User: I have two sequences to understand. The target is the DNA mismatch repair protein MutT from Halobacillus, possibly just one domain of it: MGEILKIFSDWLTPIGEKDRDEVHRDGDWHESFHCWFYSHEKNQTMIYFQKRSSVKKDFPNLYDITAAGHIGIDETRIEGGLREIHEELGLQLEEEKISYTGFYKEELKMKKFNDREICHIYLFPFDEALPLLMNEEVTDVVKIDLEDFLSMISKNRPFLLAKSVMNGENKTLLPHHFCPHDFNYYQHVIQEILQTRKI
The binder is an 83-residue minibinder, and this is the starting design: MTVMQRFKRVAHKLEAFALFLSENPGTPEIYRTLARIPEKHDAYDATGVTEENTAEVETLAARLNERMMAYFGRKKVLAFVGD
Where does the binder sit?

Advisor: Mostly along its first helix. The target offers a loop, Asp10 to Pro14, with Trp11 at its centre. Beside it lies a greasy patch made by Phe8, Leu12, Phe103 and Ile118, and around that are charged residues: Arg77, Lys105 and Glu31. On the binder's helix 1, Ala11, Leu14 and Glu15 meet target Trp11, and Glu15 also forms a salt bridge with target Lys105. Leu19 fills the greasy patch, while Ser22 and Glu23 reach target Arg77. From helix 2, Ile37 and His41 add to the cover over Trp11, and Phe80 on helix 4 rests against target Tyr100 and His120. Every structure and every binding outcome we discuss is a computed prediction, not a measurement.

User: Start with a double mutant, E23L plus L34I. Glu23 is near the end of helix 1 and Leu34 is on helix 2. How does it stack up against the starting design on predicted binding?

Advisor: Far behind it, so the starting design remains the running best. Glu23 holds target Arg77 with a salt bridge, hydrogen-bonds to that residue's backbone and also touches Thr76. Leu34 has only marginal contact with target Thr13. The mutant's modelled pose is too uncertain to read new contacts from. A likely factor is that leucine has no charge to offer Arg77, but the two swaps come together, so neither can be blamed alone.

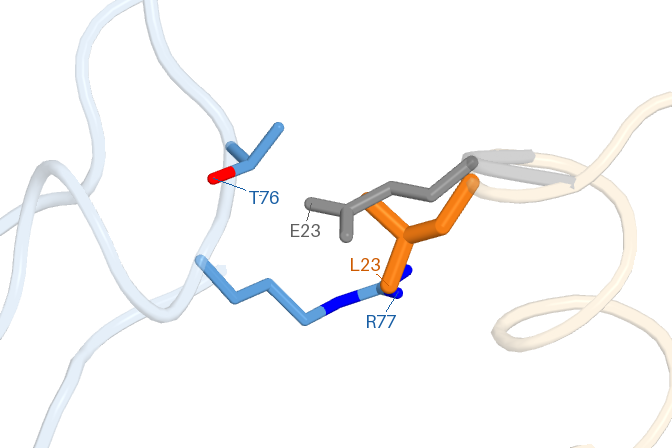
E23L near target Thr76 and Arg77, with the old side chain gray, the new one orange and the target's residues blue. Here and below, any dashes link polar atoms that lie close in one sampled model; the description keeps to bonds found in a majority of the models.

User: Leave Glu23 alone, then, and try L34F on helix 2. In which direction does that push predicted binding?

Advisor: Nowhere; it stays about put, and Leu34 is kept. Phe34 does more locally than leucine, resting against target Trp11 as well as Thr13. Elsewhere the model loses the hydrogen bonds from binder Leu19 and Ser22 to target Arg77, along with Glu23's contact with Thr76. Perhaps the added aromatic contact is offset by those losses.

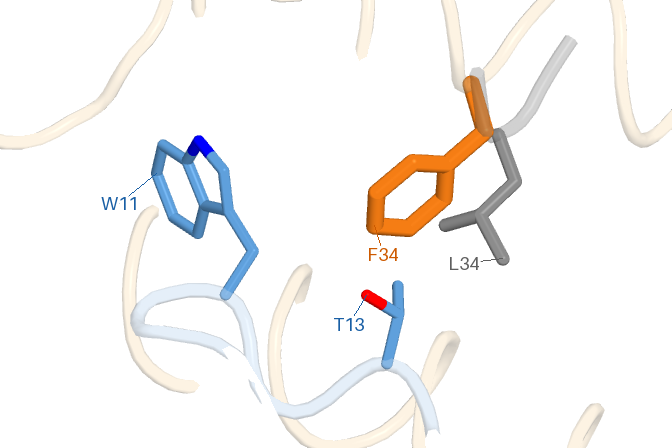
L34F beside target Trp11 and Thr13.

User: What about N65Q, on helix 3? Would you tag that mutant better, worse or a tie?

Advisor: A predicted tie, and Asn65 stays. Neither asparagine nor glutamine makes a steady contact with the target here. The swap also keeps the side chain polar and uncharged, adding only a little length, so a small effect is unsurprising. The model does place binder Glu23 close to target Glu31, a like-charge pairing, but with no visible cost overall.

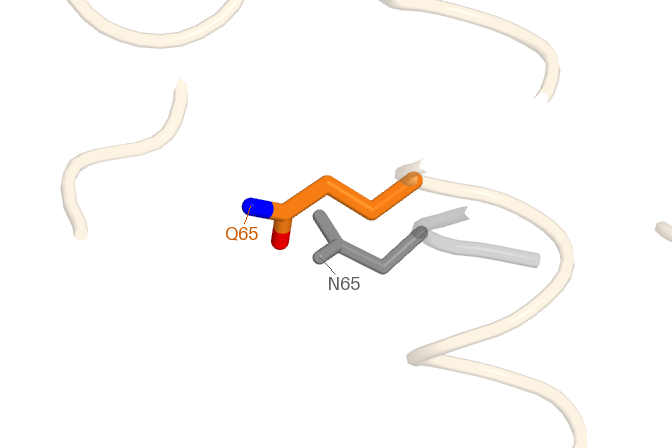
N65Q on helix 3, with no target residue close enough to be drawn.

User: Back to helix 1 with L19M and S22E together. Does this mutant weaken or strengthen the predicted association with the target?

Advisor: It weakens it, plainly though not drastically, and the running best is unchanged. Met19 keeps leucine's contacts with target Phe8, Leu12, Phe103 and Ile118, keeps the backbone hydrogen bond to Arg77, and adds His120. Position 22 changes more. Ser22 sits against target Pro14 and hydrogen-bonds to Arg77; Glu22 gives up both, turning to a salt bridge with Lys6 and contact with Phe8. Losing the Arg77 link may matter, but the pair can't be separated.

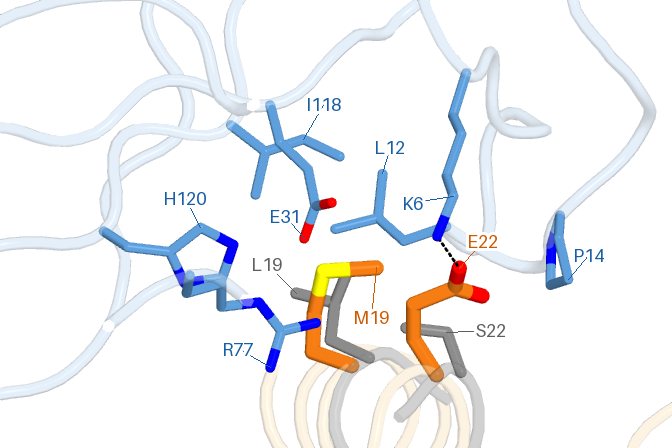
L19M and S22E among target Lys6, Leu12, Pro14, Glu31, Arg77, Ile118 and His120.

User: Now A11R and E15L, one helical turn apart on helix 1. Estimate whether they improve, impair or maintain binding.

Advisor: They likely improve it, and by a large predicted margin. Both swaps are carried forward into a new running best. Leu15 gives up glutamate's salt bridge with target Lys105 but still covers Trp11, Leu12 and Phe103. Arg11 stays against Trp11, as alanine did, though its positive charge comes near Lys105. Binder Asp42, itself unchanged, now hydrogen-bonds to target Trp11. One plausible reason is that an uncharged, greasy Leu15 suits those neighbours better than glutamate, but no mutant here tests either swap alone.

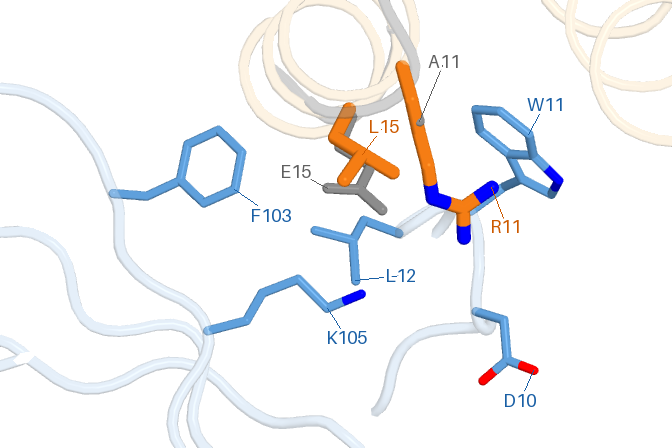
A11R and E15L around target Asp10, Trp11, Leu12, Phe103 and Lys105.

User: Glu23 again, but with its charge kept: E23D. How does this mutant stack up against the running best?

Advisor: Behind it, by a plain predicted margin, so Glu23 stays. On paper the contacts are the same: Asp23 still has the salt bridge with target Arg77, the hydrogen bond to its backbone and the touch on Thr76. Aspartate is shorter than glutamate, so it may hold those contacts less comfortably. The contact list itself doesn't show that.

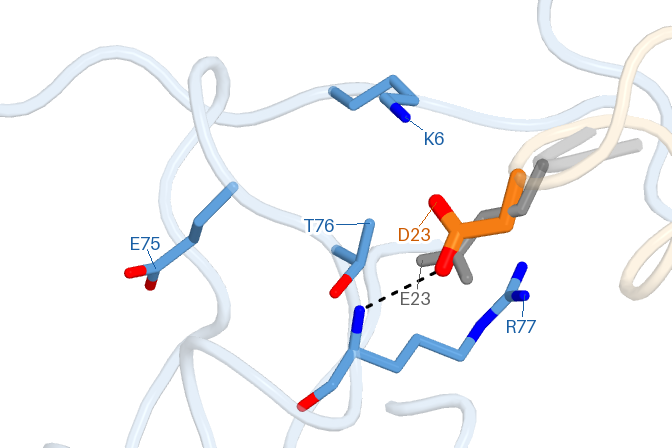
E23D facing target Lys6, Glu75, Thr76 and Arg77.

User: Next, L15V on helix 1 with A79K on helix 4. In which direction do they push binding?

Advisor: Sharply downward in the predictions, and neither swap is kept. Leu15 reaches target Trp11, Leu12 and Phe103; Val15 holds the last two but loses Trp11. Binder Leu14 also comes away from Trp11, and Phe80 loses Arg77 and His120. Lys79, like Ala79, only grazes Tyr100. Valine is smaller than leucine, which would fit the thinner cover on Trp11, but A79K could share the blame.

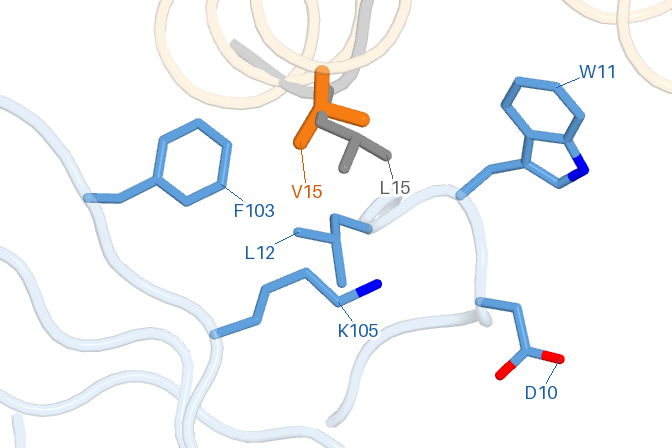
L15V near target Asp10, Trp11, Leu12, Phe103 and Lys105.

User: On helix 2, Pro38 also sits against target Trp11. Take P38Q: better, worse or a tie?

Advisor: Better, by a plain predicted margin, and Gln38 joins the running best. This is a single swap, so the gain belongs to it. The contacts don't explain it, however. Gln38 lies against Trp11 just as proline did, and the only other listed change is that binder Phe80 loses its contact with Arg77.

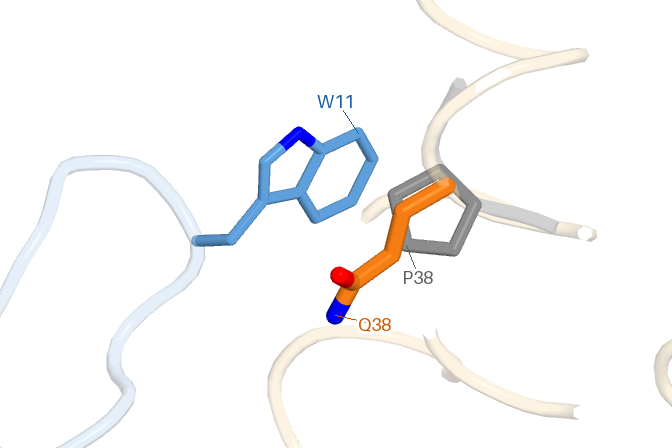
P38Q against target Trp11.

User: Ser22 took a negative charge once already, alongside L19M. Does S22D on its own weaken or strengthen the predicted association?

Advisor: It does neither; the mutant comes out about level, and Ser22 stays. Asp22 keeps the contact with target Pro14 and swaps serine's hydrogen bond to Arg77 for salt bridges with Arg77 and Lys6. It also sits near target Glu31, which is negative too. The attraction and the repulsion may roughly cancel.

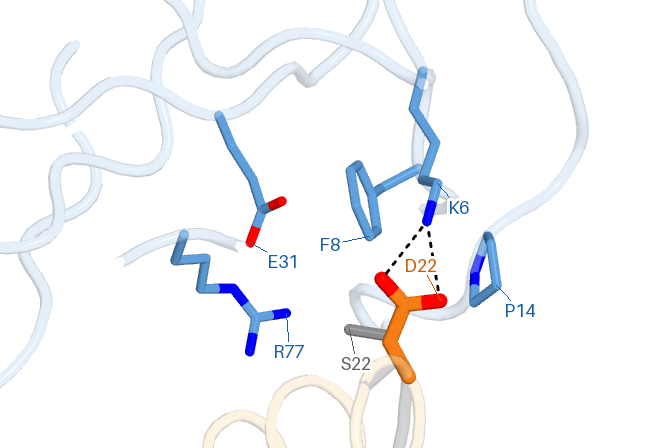
S22D among target Lys6, Phe8, Pro14, Glu31 and Arg77.

User: Leu14 on helix 1 leans on target Trp11. An aromatic there might stack well, so what about L14Y? Does it improve, impair or maintain binding?

Advisor: It likely impairs it, and by a large margin, so Leu14 is kept. Tyr14 still touches Trp11, so the contact list doesn't reveal what goes wrong. Tyrosine is bulkier than leucine and carries a polar hydroxyl, and either could suit this spot poorly. An aromatic partner for tryptophan isn't automatically an advantage.

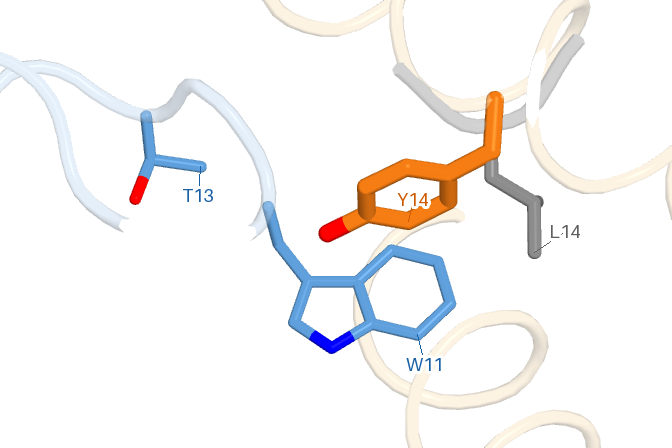
L14Y beside target Trp11 and Thr13.

User: Suppose Glu23 has its charge reversed, as E23R. How does that mutant stack up against the running best?

Advisor: Far behind it in the predictions, and Glu23 stays once more. Arg23 loses the salt bridge and the backbone hydrogen bond to target Arg77, as well as the contact with Thr76. It still lies against Arg77, but now with like charge, and Lys6 is close too. A new salt bridge with target Glu31 doesn't appear to make up for this. Repulsion from the two positive residues is the likely reason.

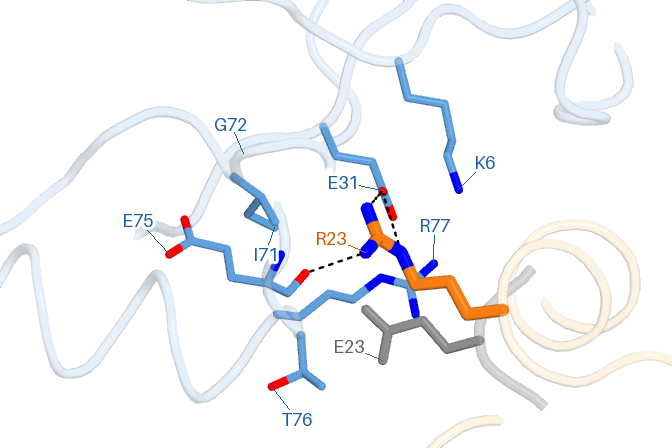
E23R near target Lys6, Glu31, Ile71, Gly72, Glu75, Thr76 and Arg77.

User: Arg11 came in with E15L. If it becomes lysine, R11K, which way does binding move?

Advisor: Nowhere much; the predicted result is about level, and Arg11 is retained. Lys11 rests against target Trp11 just as arginine does. Both are long and positively charged, so their similar showing makes sense.

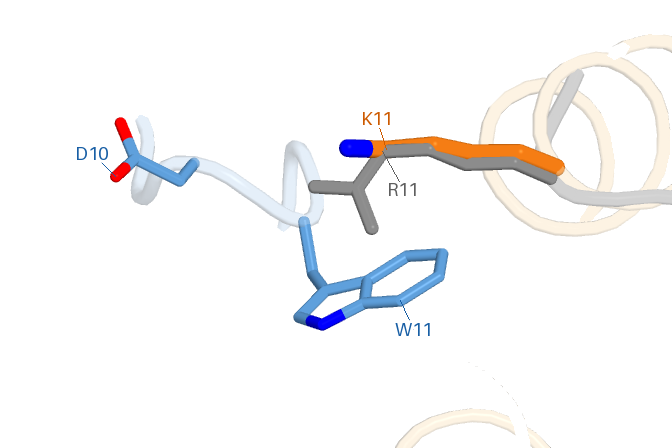
R11K beside target Asp10 and Trp11.

User: Then a greasy ring at the same place: R11F, joined by A16T on helix 1. Better, worse or a tie?

Advisor: Worse, by a plain predicted margin, and both swaps are dropped. Phe11 still covers target Trp11, and Thr16 has the same faint contact with Phe103 that alanine had. Phe80 even regains Arg77. The contacts therefore don't account for the drop. Losing the positive charge at position 11 is one possibility, but A16T came along and may contribute.

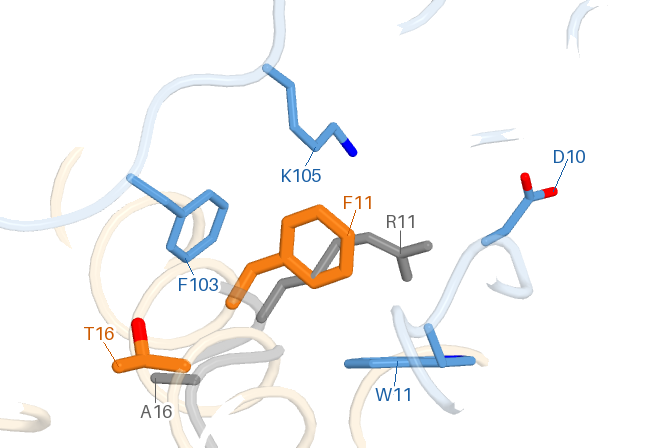
R11F and A16T near target Asp10, Trp11, Phe103 and Lys105.

User: Now L19S on helix 1 with D42V on helix 2. Does this mutant weaken or strengthen the association?

Advisor: It weakens it greatly in the predictions, and the running best stands. The modelled binder moves to a different pose. Leu19 had filled the patch of target Phe8, Leu12, Phe103 and Ile118; Ser19 only grazes Leu174. Asp42 had hydrogen-bonded to Trp11, while Val42 just brushes Asn156. Small, polar serine is a poor filler for a greasy patch, which may help explain the shift, but losing Asp42 could matter as well.

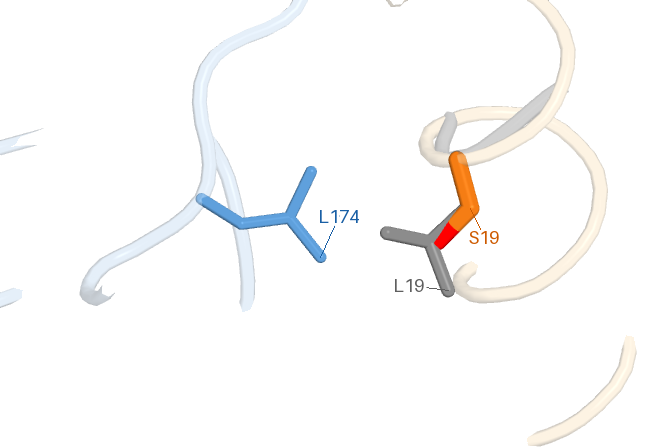
L19S in the new pose, near target Leu174, with the old binder laid over it.

User: And H12M on helix 1 with F80W on helix 4? Do they improve, impair or maintain binding?

Advisor: They likely impair it, plainly but not severely, so His12 and Phe80 remain. Met12 keeps histidine's contact with target Phe103. Trp80 keeps His120 and picks up Arg77, but loses Tyr100. The larger ring may fit less well beside Tyr100, though the two swaps can't be told apart.

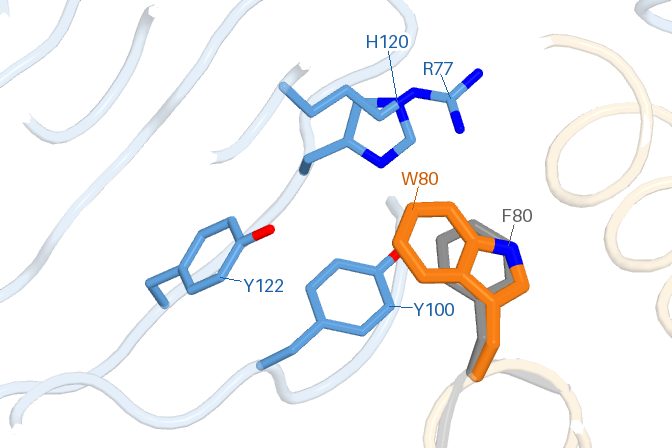
F80W near target Arg77, Tyr100, His120 and Tyr122.

User: So where does the design end up?

Advisor: The overall best is the starting design plus A11R, E15L and P38Q, predicted to bind far better than the start, with a confident modelled interface. Here is its sequence: MTVMQRFKRVRHKLLAFALFLSENPGTPEIYRTLARIQEKHDAYDATGVTEENTAEVETLAARLNERMMAYFGRKKVLAFVGD

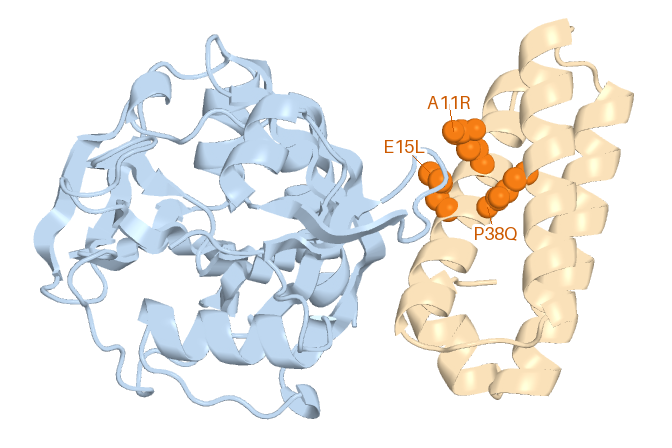
The whole final complex, with the target pale blue, the binder pale orange and the side chains that differ from the start as orange spheres.

User: What does this target want from a binder, then?

Advisor: The predictions favor a first helix that is greasy in the middle and charged towards its end. Position 23 is the clearest case: it wants glutamate for target Arg77. Shortening it to aspartate costs something, and reversing the charge costs a lot. Position 14 wants leucine against Trp11, not tyrosine.

Position 15 appears to favor leucine over glutamate or valine, and position 19 a large greasy side chain over serine, but those swaps were all tested in company. At position 11, arginine and lysine do equally well, while phenylalanine looks poorer, again with a partner swap. Position 22 takes serine or aspartate about equally.

On helix 2, glutamine beats proline at position 38 for reasons the contacts don't show, and Asp42 is worth keeping for its hydrogen bond to Trp11. His12 and Phe80 are also sensible to keep, with less certainty. Avoid putting positive charge beside Arg77, trimming the side chains that cover Trp11 and the greasy patch, or assuming that a bigger ring will help. Whether any of these designs truly binds remains unknown.